Mutating an antibody Fv against the ribonuclease P protein component

The target is the ribonuclease P protein component from Actinomycetes: MPGESTPPTRAGFVVSKAVGGAVVRNKVKRRLRHLMRERVALLSPGSLVVVRALPGAGDADHAQLARDLDAALERLLGGGAR

The starting Fv, with each chain numbered sequentially, is: VH: QVQLQESGPGLVKPSETLSLTCTVSGFTDKHFAVHWVRQAPGKGLEWLGVISGYGRTTYNTPFTSRLTISVDTSKNQFSLKLSSVTAADTAVYYCARVAFGYNVHWGQGTLVTVSS VL: EIVLTQSPDFQSVTPKEKVTITCRASQSDDIELHWYQQKPDQSPKLLIKHANTLASGIPSRFSGSGSGTDFTLTINSLEAEDAATYYCQQSDGGVWTFGQGTKLEIK

Computed backbone of the complex, before any changes:
């Protein structure tokens, strides 16, 4: 039996009704969850990050969501390289 | 100012273990991942695997039985070991560091030849 | 498993012409796609990140477009120094995949 594990990093998602109808909100949440999977691996173990989607996220393509998410994470953590 | 340098022996005998080190400098935190990529002569880029600054690994499926990627955080060194090598493993091996915003930096690469 | 297929595999081009290289992903899921340039005996060099964002220090004659499964790298007014092999690359959950490459030569 493995006796030890690293605590997981967790991400939560809040997609307000201002983003759009239920179908649009679920799509945005799915995309953010997908984008965060590899990004949580870059965070310290045991971290909790909550991602809030703002109005306009329903109209963004995947590349724009990725850029916005990375900008927010860089600002929050101060860990950006040049 | 992020810099990566691959190092290791240029010649490895068949059936032995290829062992490389990537030394990463010019950064202040661990919010990044180091990828290993190789390129056989005249061929395209082949992804091998990744390790985060916190030690989490993922390997490309064909390599899961032979590949180990690790990190020594006290030395800012990332290691690659590929066991049971054959001539098919002859390639230039690169490490690449990726941080948020897809801020990527590549090492210069090191040629490893597998030959008797 | 995502496969990236580039087109063409090879192109011989005249300076100052417009060059278009395409990359098609085997799956329709949203992917994060990037473009690299590689000259002989050099490391890959990032050109475009997140489909359409020019990397630092890259000349504006390079641009990227596309979404979903179809992506395009465009070189407007090709210069002699642009002779190289170009790769698309995607990231999905930390796993990378590269296209097979497109070699550009100058006539």
């Amino acid at each position: 039996m493995p006796g030890e594990s690293t605590p997981p990093t967790r991400a939560g998602f809040v997609v307000s009704k201002a983003v759009g109808g239920a179908v649009v909100r679920n799509k945005v949440k799915r995309r953010l969850r997908h984008l965060m999977r590899e990004r949580v691996a870059l965070l310290s173990p045991g971290s909790l990050v909550v991602v809030r989607a703002l109005p306009g996220a329903g109209d963004a393509d995947h590349a724009q969501l990725a850029r916005d998410l990375d900008a927010a994470l860089e600002r929050l953590l101060g860990g950006g390289a040049r | 100012q992020v810099q990566l340098q691959e190092s290791g022996p240029g010649l490895v005998k068949p059936s032995e273990t290829l062992s490389l080190t990537c030394t990463v400098s010019g950064f202040t935190d661990k919010h990044f991942a180091v990828h290993w990529v190789r390129q056989a002569p005249g061929k395209g880029l082949e992804w091998l695997g990744v390790i985060s600054g916190y030690g989490r690994t993922t390997y490309n499926t064909p390599f899961t039985s032979r590949l180990t990627i690790s990190v020594d955080t006290s030395k800012n060194q990332f290691s690659l070991k590929l066991s049971s090598v054959t001539a098919a493993d002859t390639a230039v091996y690169y490490c690449a560091r990726v941080a948020f915003g897809y801020n990527v930096h590549w090492g210069q690469g090191t040629l490893v030849t597998v030959s008797s | 498993e995502i496969v990236l297929t580039q087109s063409p595999d090879f192109q011989s081009v005249t300076p100052k012409e417009k060059v278009t290289i395409t990359c098609r992903a085997s799956q329709s899921d949203d992917i994060e796609l990037h473009w690299y340039q590689q000259k002989p005996d050099q490391s890959p060099k990032l050109l475009i990140k997140h489909a359409n964002t020019l990397a630092s220090g890259i000349p504006s004659r390079f641009s990227g477009s596309g979404s979903g499964t179809d992506f395009t790298l465009t070189i407007n007014s090709l210069e002699a120094e642009d002779a190289a092999t170009y790769y698309c690359q995607q990231s999905d959950g930390g796993v990378w995949t590269f296209g097979q490459g497109t070699k550009l030569e100058i006539k």

All structures and outcomes here come from computational prediction and assessment of the interface, not from measurement.

Variant 1. If heavy N103R and light I31G, E32S and G93N are introduced, the predicted verdict for binding is essentially no change. Light Glu32 had packed against target Leu35 and Ala66 and paired with Arg39, while sitting near the like charges of Glu38 and Asp70. Serine gives up both the attraction and the repulsion, and light Asp30 also loses its salt bridges. Heavy Arg103 gains a salt bridge to target Glu74 and light Asn93 meets target Arg37, so gains and losses may cancel. The starting design stays.

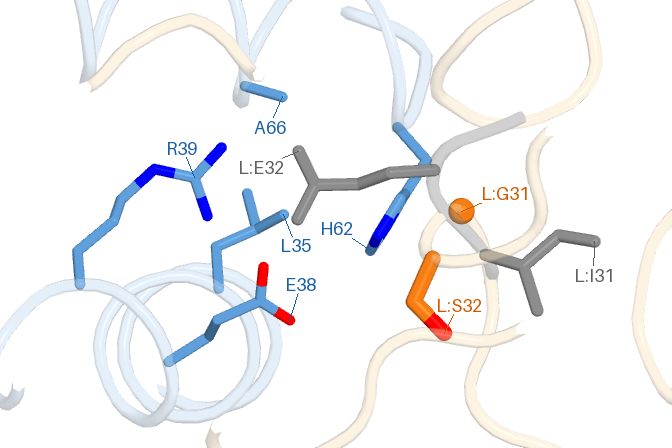
Light E32S and I31G, with old side chains gray and new ones orange, beside target Leu35, Glu38, Arg39, His62 and Ala66 in blue. The close-ups each come from a single predicted structure, whose polar contacts are dashed; the text counts only contacts that most of the models share.

Variant 2. Set against the starting design, the variant with heavy H31D and light S91D and D92G is predicted to bind far worse. Originally, heavy His31 hydrogen-bonds to the target Leu42 backbone, light Ser91 to target Glu38, and light Asp92 engages target His34 and Arg37. The variant cannot be placed reliably, so its contacts are unknown. Putting an acid beside Glu38 while removing the partner of Arg37 is a plausible cause.

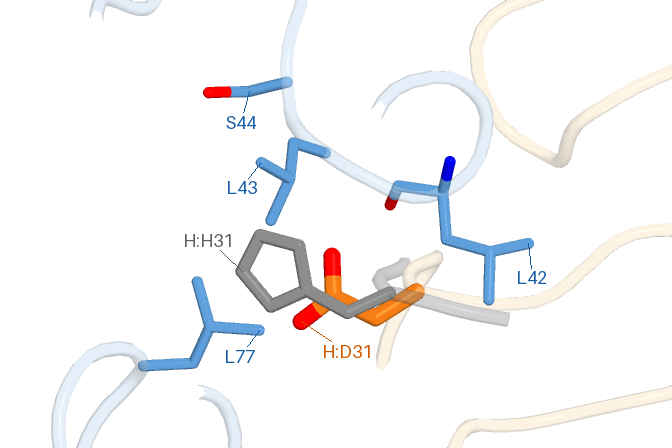
Heavy H31D beside target Leu42, Leu43, Ser44 and Leu77.

Variant 3. With heavy H31A and A33V and light G94R, the modelled hold on the target is looser than the starting design's. Heavy Ala31 cannot keep the hydrogen bond to target Leu42, and heavy Val33 and light Arg94 only graze the surface, as their predecessors did. Heavy Gly101 also loses its backbone bond to target Asp70. Little seems to be gained in return.

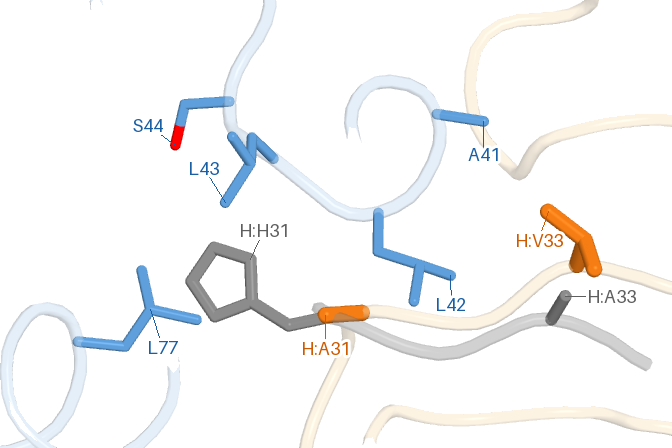
Heavy H31A and A33V near target Ala41, Leu42, Leu43 and Leu77.

Variant 4. If heavy D29Q and G101Y and light N52I go in, binding is expected to stay about the same. In CDR-H3, Tyr101 keeps the backbone bond to target Asp70, packs on Asp70 and Ala71, and hydrogen-bonds to Ala71 and Glu74. Light Ile52 trades a hydrogen bond with target Arg67 for packing on Ala63, and heavy position 29 stays out of contact. Losses elsewhere, including the salt bridge from light Asp30 to target Arg30, may offset the tyrosine's contacts. Nothing is kept.

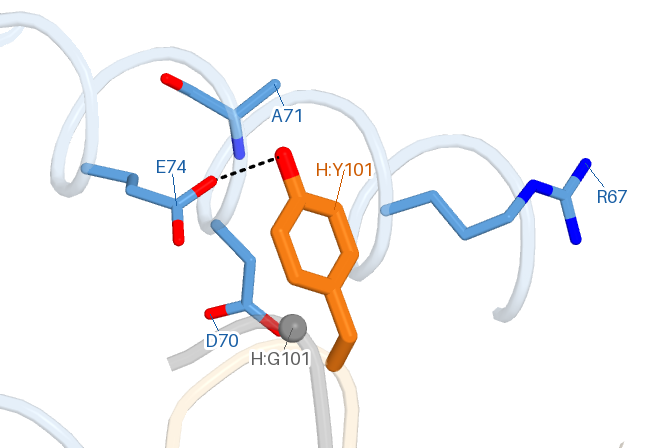
Heavy G101Y with target Arg67, Asp70, Ala71 and Glu74.

Variant 5. Heavy S52Y and F100R with light E32I, compared with the starting design, give far inferior predicted binding. Phe100 in CDR-H3 had rested on a largely hydrophobic patch formed by target Leu42, Leu43, Leu73 and Leu77, along with Arg39 and Glu74. A charged arginine probably suits those leucines poorly, but with no dependable model of the complex, the other mutations cannot be cleared.

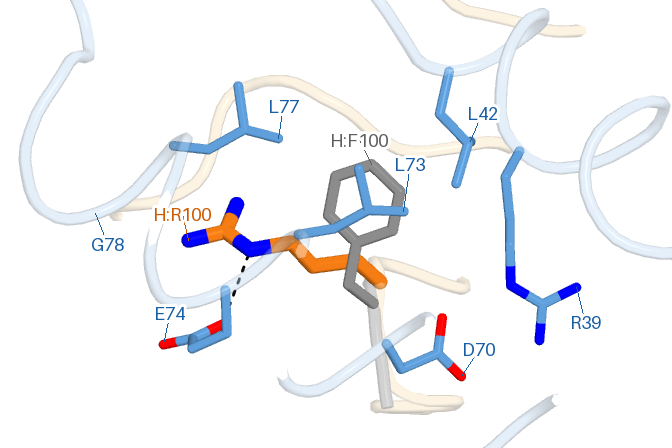
Heavy F100R among target Arg39, Leu42, Leu73, Glu74 and Leu77.

Variant 6. Judged against the starting design, heavy D29E, Y54A and R97W with light E32T have a looser computed hold. Alanine removes the CDR-H2 ring that lay along target Leu42 to Pro45, and threonine removes the charge that paired with target Arg39. Heavy Asp29 and Arg97 had no lasting contacts to lose. The new binding geometry is uncertain, so these are only candidate explanations.

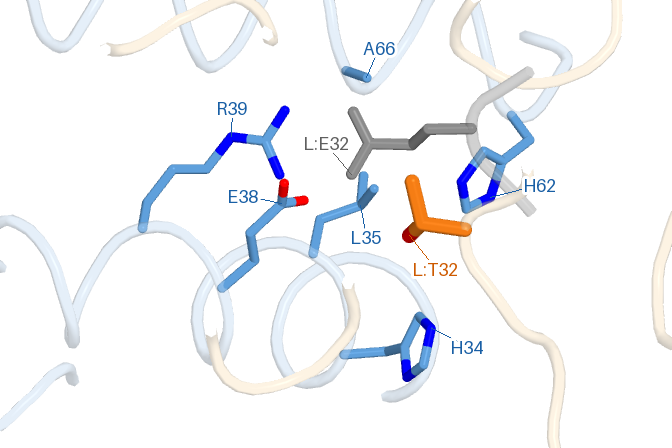
Light E32T near target Leu35, Glu38, Arg39 and Ala66.

Variant 7. If heavy F32M and Y54M and light E32M and H50D are introduced, the prediction is a large impairment. The heavy Tyr54 ring and the light Glu32 charge are removed again, this time with light His50, which had leaned on target Arg67. Heavy Phe32 had only brushed target Leu42. No trustworthy arrangement emerges, perhaps because several supports change at once.

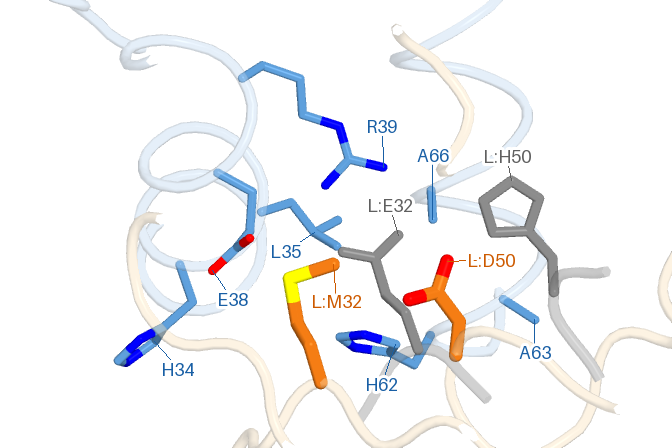
Light E32M and H50D with target Leu35, Glu38, Arg39, His62 and Ala66.

Variant 8. The heavy Y54N, light I31D variant is set against the starting design, and its predicted binding is inferior. Its placement is again unresolved. Light Ile31 had hardly reached target His62, whereas heavy Tyr54 had covered target Leu42 to Pro45. Losing that broad aromatic face is the likelier cause, though the new light-chain charge could also matter.

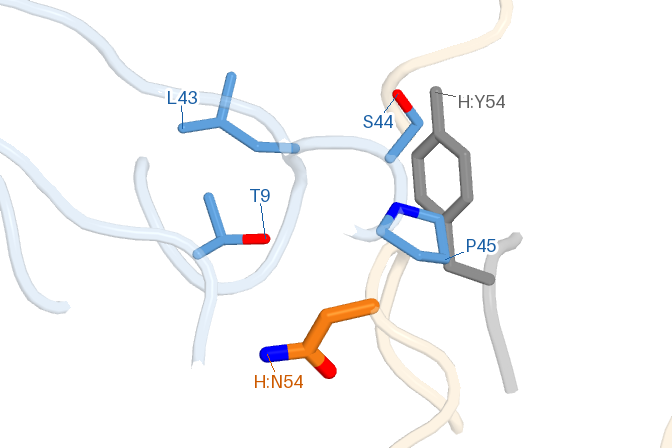
Heavy Y54N near target Thr9, Leu43, Ser44 and Pro45, with the old binder overlaid on the new pose.

Variant 9. With heavy V98Y and F100L, the modelled hold is firmer than the starting design's. Heavy Val98 had made no consistent contact, but tyrosine reaches from CDR-H3 to hydrogen-bond with target Glu38 and pack against it and Leu42. Heavy Leu100 keeps target Arg39, Leu42, Leu73 and Glu74 while letting go of Leu43 and Leu77. The pair seems to add an anchor while keeping the leucine patch covered. This becomes the best design so far.

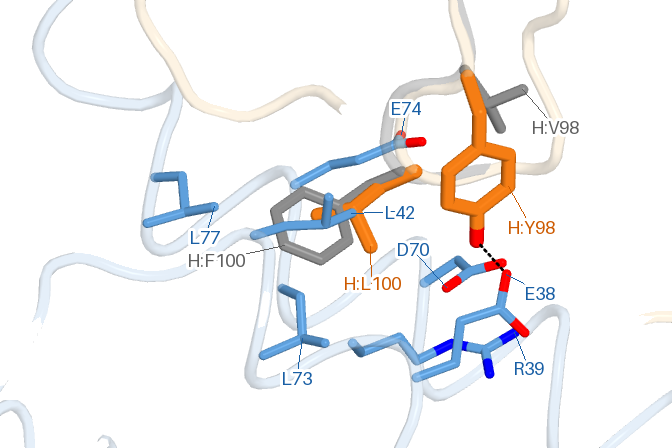
Heavy F100L and V98Y with target Glu38, Arg39, Leu42, Leu73 and Glu74.

Variant 10. If heavy Y54L and light D30K and T53D are added, the computed verdict is impairment. Heavy Leu54 retains only target Pro45, losing the tyrosine's other packing and its hydrogen bond to Ser44. Light Lys30 gives up the salt bridge to target Arg31 and settles against target His34. Light Asp53 gains a salt bridge to target Arg67, apparently too little to compensate.

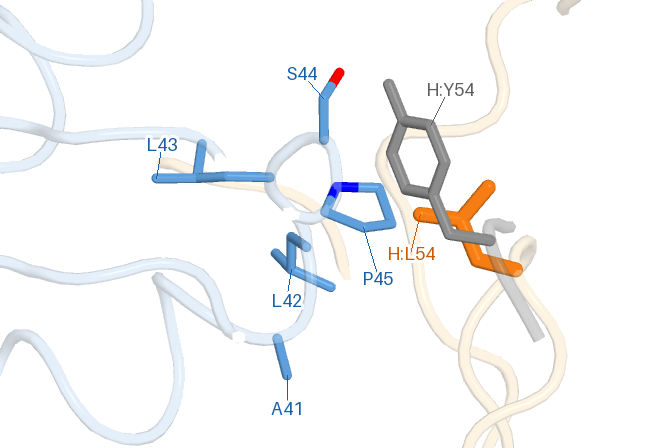
Heavy Y54L alongside target Ala41 through Pro45.

Variant 11. Set against the best design so far, heavy H31N and G101H with light E32A and T53E show superior predicted binding. Heavy His101 keeps the backbone bond to target Asp70, adds packing on Asp70 and Ala71, and hydrogen-bonds to Glu74. Light Glu53 turns a hydrogen bond with target Arg67 into a salt bridge. Light Ala32 gives up target Arg39 but removes an acid from beside Glu38, while heavy Asn31 stays on target Leu77 without the Leu42 bond. Better charge matching and added packing may both contribute. All four mutations are carried forward.

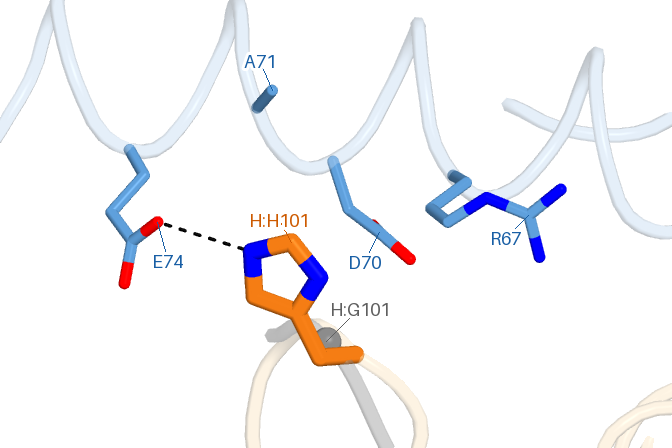
Heavy G101H with target Arg67, Asp70, Ala71 and Glu74.

Variant 12. Judged against the best design so far, heavy N31L and Y102H give a looser predicted hold. Heavy Leu31 rests on target Leu77 as asparagine did, and heavy His102 is as marginal to target Glu38 and Asp70 as tyrosine was. Elsewhere, heavy Ser52 gains a bond to target Ala41 and light Asp92 loses packing on target His34. These contacts do not clearly explain the drop.

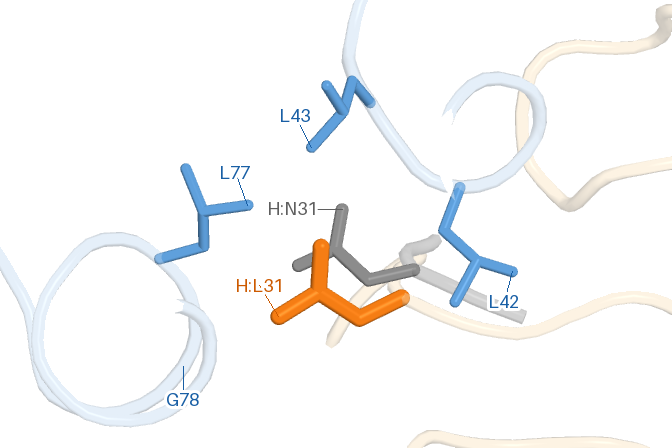
Heavy N31L near target Leu42, Leu43, Leu77 and Gly78.

Variant 13. If heavy K30I and A33G and light N52Q are introduced, binding is expected to suffer greatly. Light Gln52 keeps the hydrogen bond to target Asp61 and adds packing on Ala63. Both heavy positions had only skimmed target Leu42, although heavy Ser52 now slips off target Ala41. Such small changes do not account for so large a loss; glycine might make CDR-H1 less well ordered.

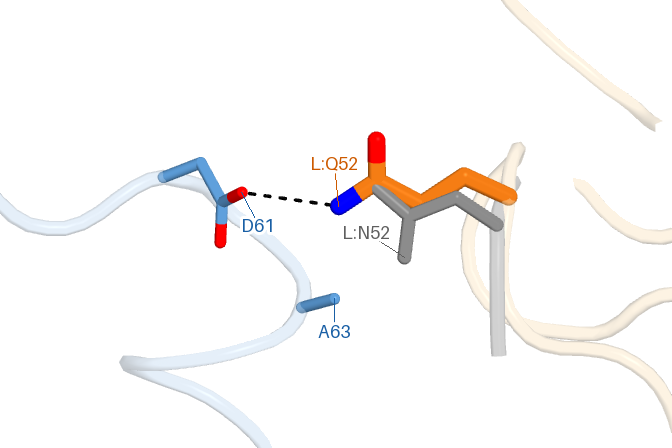
Light N52Q beside target Asp61 and Ala63.

Variant 14. Heavy N31S and R56Q with light A51D, compared with the best design so far, come out superior in predicted binding. In CDR-L2, Asp51 hydrogen-bonds to and packs against target His62, where alanine had no stable contact. Heavy Gln56 picks up target Pro45, and heavy Ser31 eases off target Leu77. The whole Fv shifts, so that heavy Tyr98 bonds to the backbone of target Glu38 and packs on Arg39, while heavy Tyr102 meets target Glu38. The gain may owe as much to this reseating as to any one side chain. All three mutations are kept.

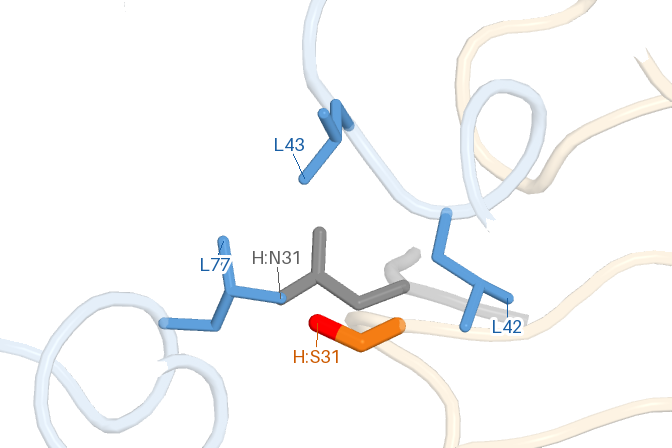
Heavy N31S near target Leu42, Leu43 and Leu77.

Variant 15. With heavy Y98I and H101R and light A32T, the modelled hold is far looser than that of the best design so far. Heavy Ile98 loses the tyrosine's contacts with target Glu38 and Arg39 and scarcely reaches Leu42. Light Thr32 bonds to target His62 but drops alanine's backbone bond to target His34. Heavy Tyr102 and light His34 also let go of target Glu38. Those losses probably outweigh the new salt bridge from heavy Arg101 to target Glu74.

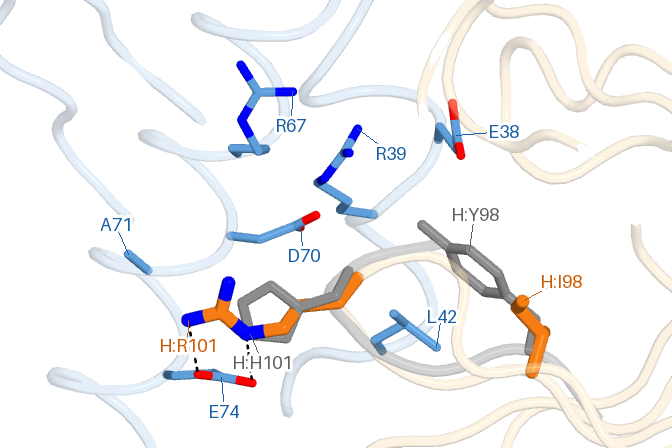
Heavy H101R and Y98I with target Glu38, Arg39, Leu42, Asp70 and Glu74.

Variant 16. If heavy S31G and light A32L and G94I go in, the predicted verdict is severe impairment. Light Leu32 packs on target Leu35, His62 and Ala63 but lacks the backbone bond to target His34. Light Ile94 reaches target Ala41, and heavy position 31 remains peripheral. Meanwhile, heavy Tyr98 loses its bond to target Glu38 and its packing on Arg39, and heavy Tyr102 comes off Glu38. The extra light-chain bulk may lever CDR-H3 out of place.

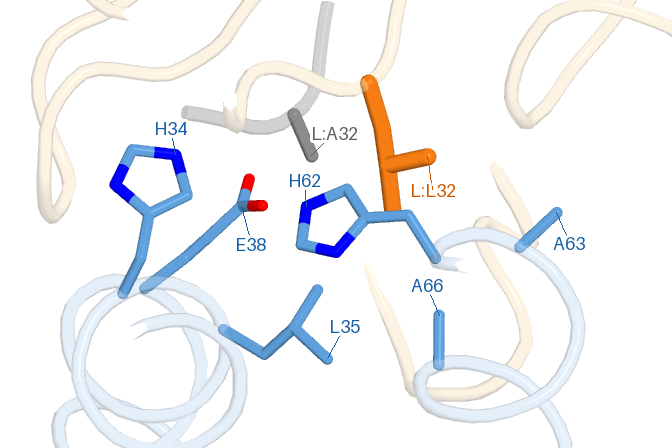
Light A32L among target His34, Leu35, Glu38, His62 and Ala63.

Variant 17. Set against the best design so far, heavy Y98I with light I31N, A32G and H34F has inferior computed binding. Heavy Ile98 again forfeits the tyrosine's grip, light Phe34 cannot hydrogen-bond to target Glu38, and light Gly32 loses the backbone bond to target His34. Light Asn31 leaves that histidine to pack on target Leu35 and bond with Glu38 and Arg39, which may repair part of the damage.

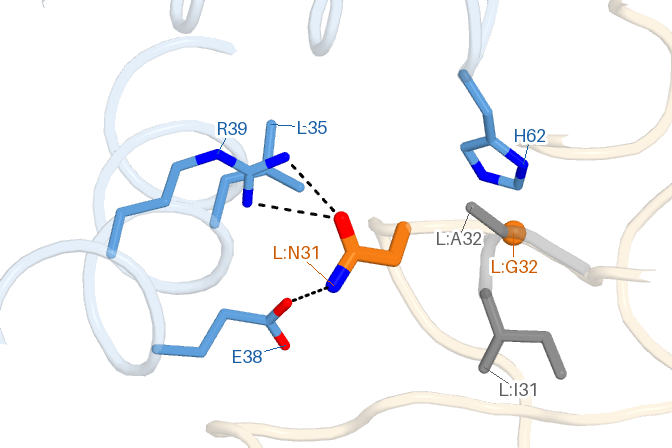
Light I31N and A32G near target Leu35, Glu38, Arg39 and His62, with the old binder overlaid on the new pose.

The best design overall is variant 14, carrying heavy H31S, R56Q, V98Y, F100L and G101H and light E32A, A51D and T53E. It is predicted to bind far better than the starting design, and its interface is modelled with confidence.

Its sequence is: VH: QVQLQESGPGLVKPSETLSLTCTVSGFTDKSFAVHWVRQAPGKGLEWLGVISGYGQTTYNTPFTSRLTISVDTSKNQFSLKLSSVTAADTAVYYCARYALHYNVHWGQGTLVTVSS VL: EIVLTQSPDFQSVTPKEKVTITCRASQSDDIALHWYQQKPDQSPKLLIKHDNELASGIPSRFSGSGSGTDFTLTINSLEAEDAATYYCQQSDGGVWTFGQGTKLEIK

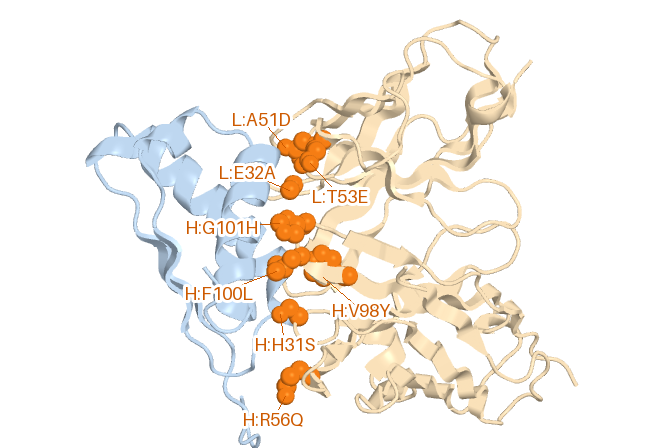
The final complex, with the target pale blue, the binder pale orange and side chains that differ from the start as orange spheres.

What does this target want from a binder? Mutations always came in groups, so preferences at single positions are inferences. On the heavy chain, the predictions favor a CDR-H3 that spans the target's helices: tyrosine at 98 for target Glu38, Arg39 and Leu42, a hydrophobic residue such as leucine at 100 for target Leu42 and Leu73, and histidine at 101 for target Asp70 and Glu74. They also favor keeping heavy Tyr54 on the target's Leu43 to Pro45 loop, since every variant that replaces it fares worse.

On the light chain, the predictions favor acids facing the target's basic residues: Asp30 for Arg30 and Arg31, Glu53 for Arg67, and Asp92 for Arg37. Light Asp51 against target His62, light His34 bonding to target Glu38, and a small alanine at light 32 complete the surface. They disfavor designs that put a charge at heavy 100, isoleucine at heavy 98, a bulky hydrophobic or branched residue at light 32, or another acid beside target Glu38. New contacts do not appear to pay when they cost the network around that glutamate.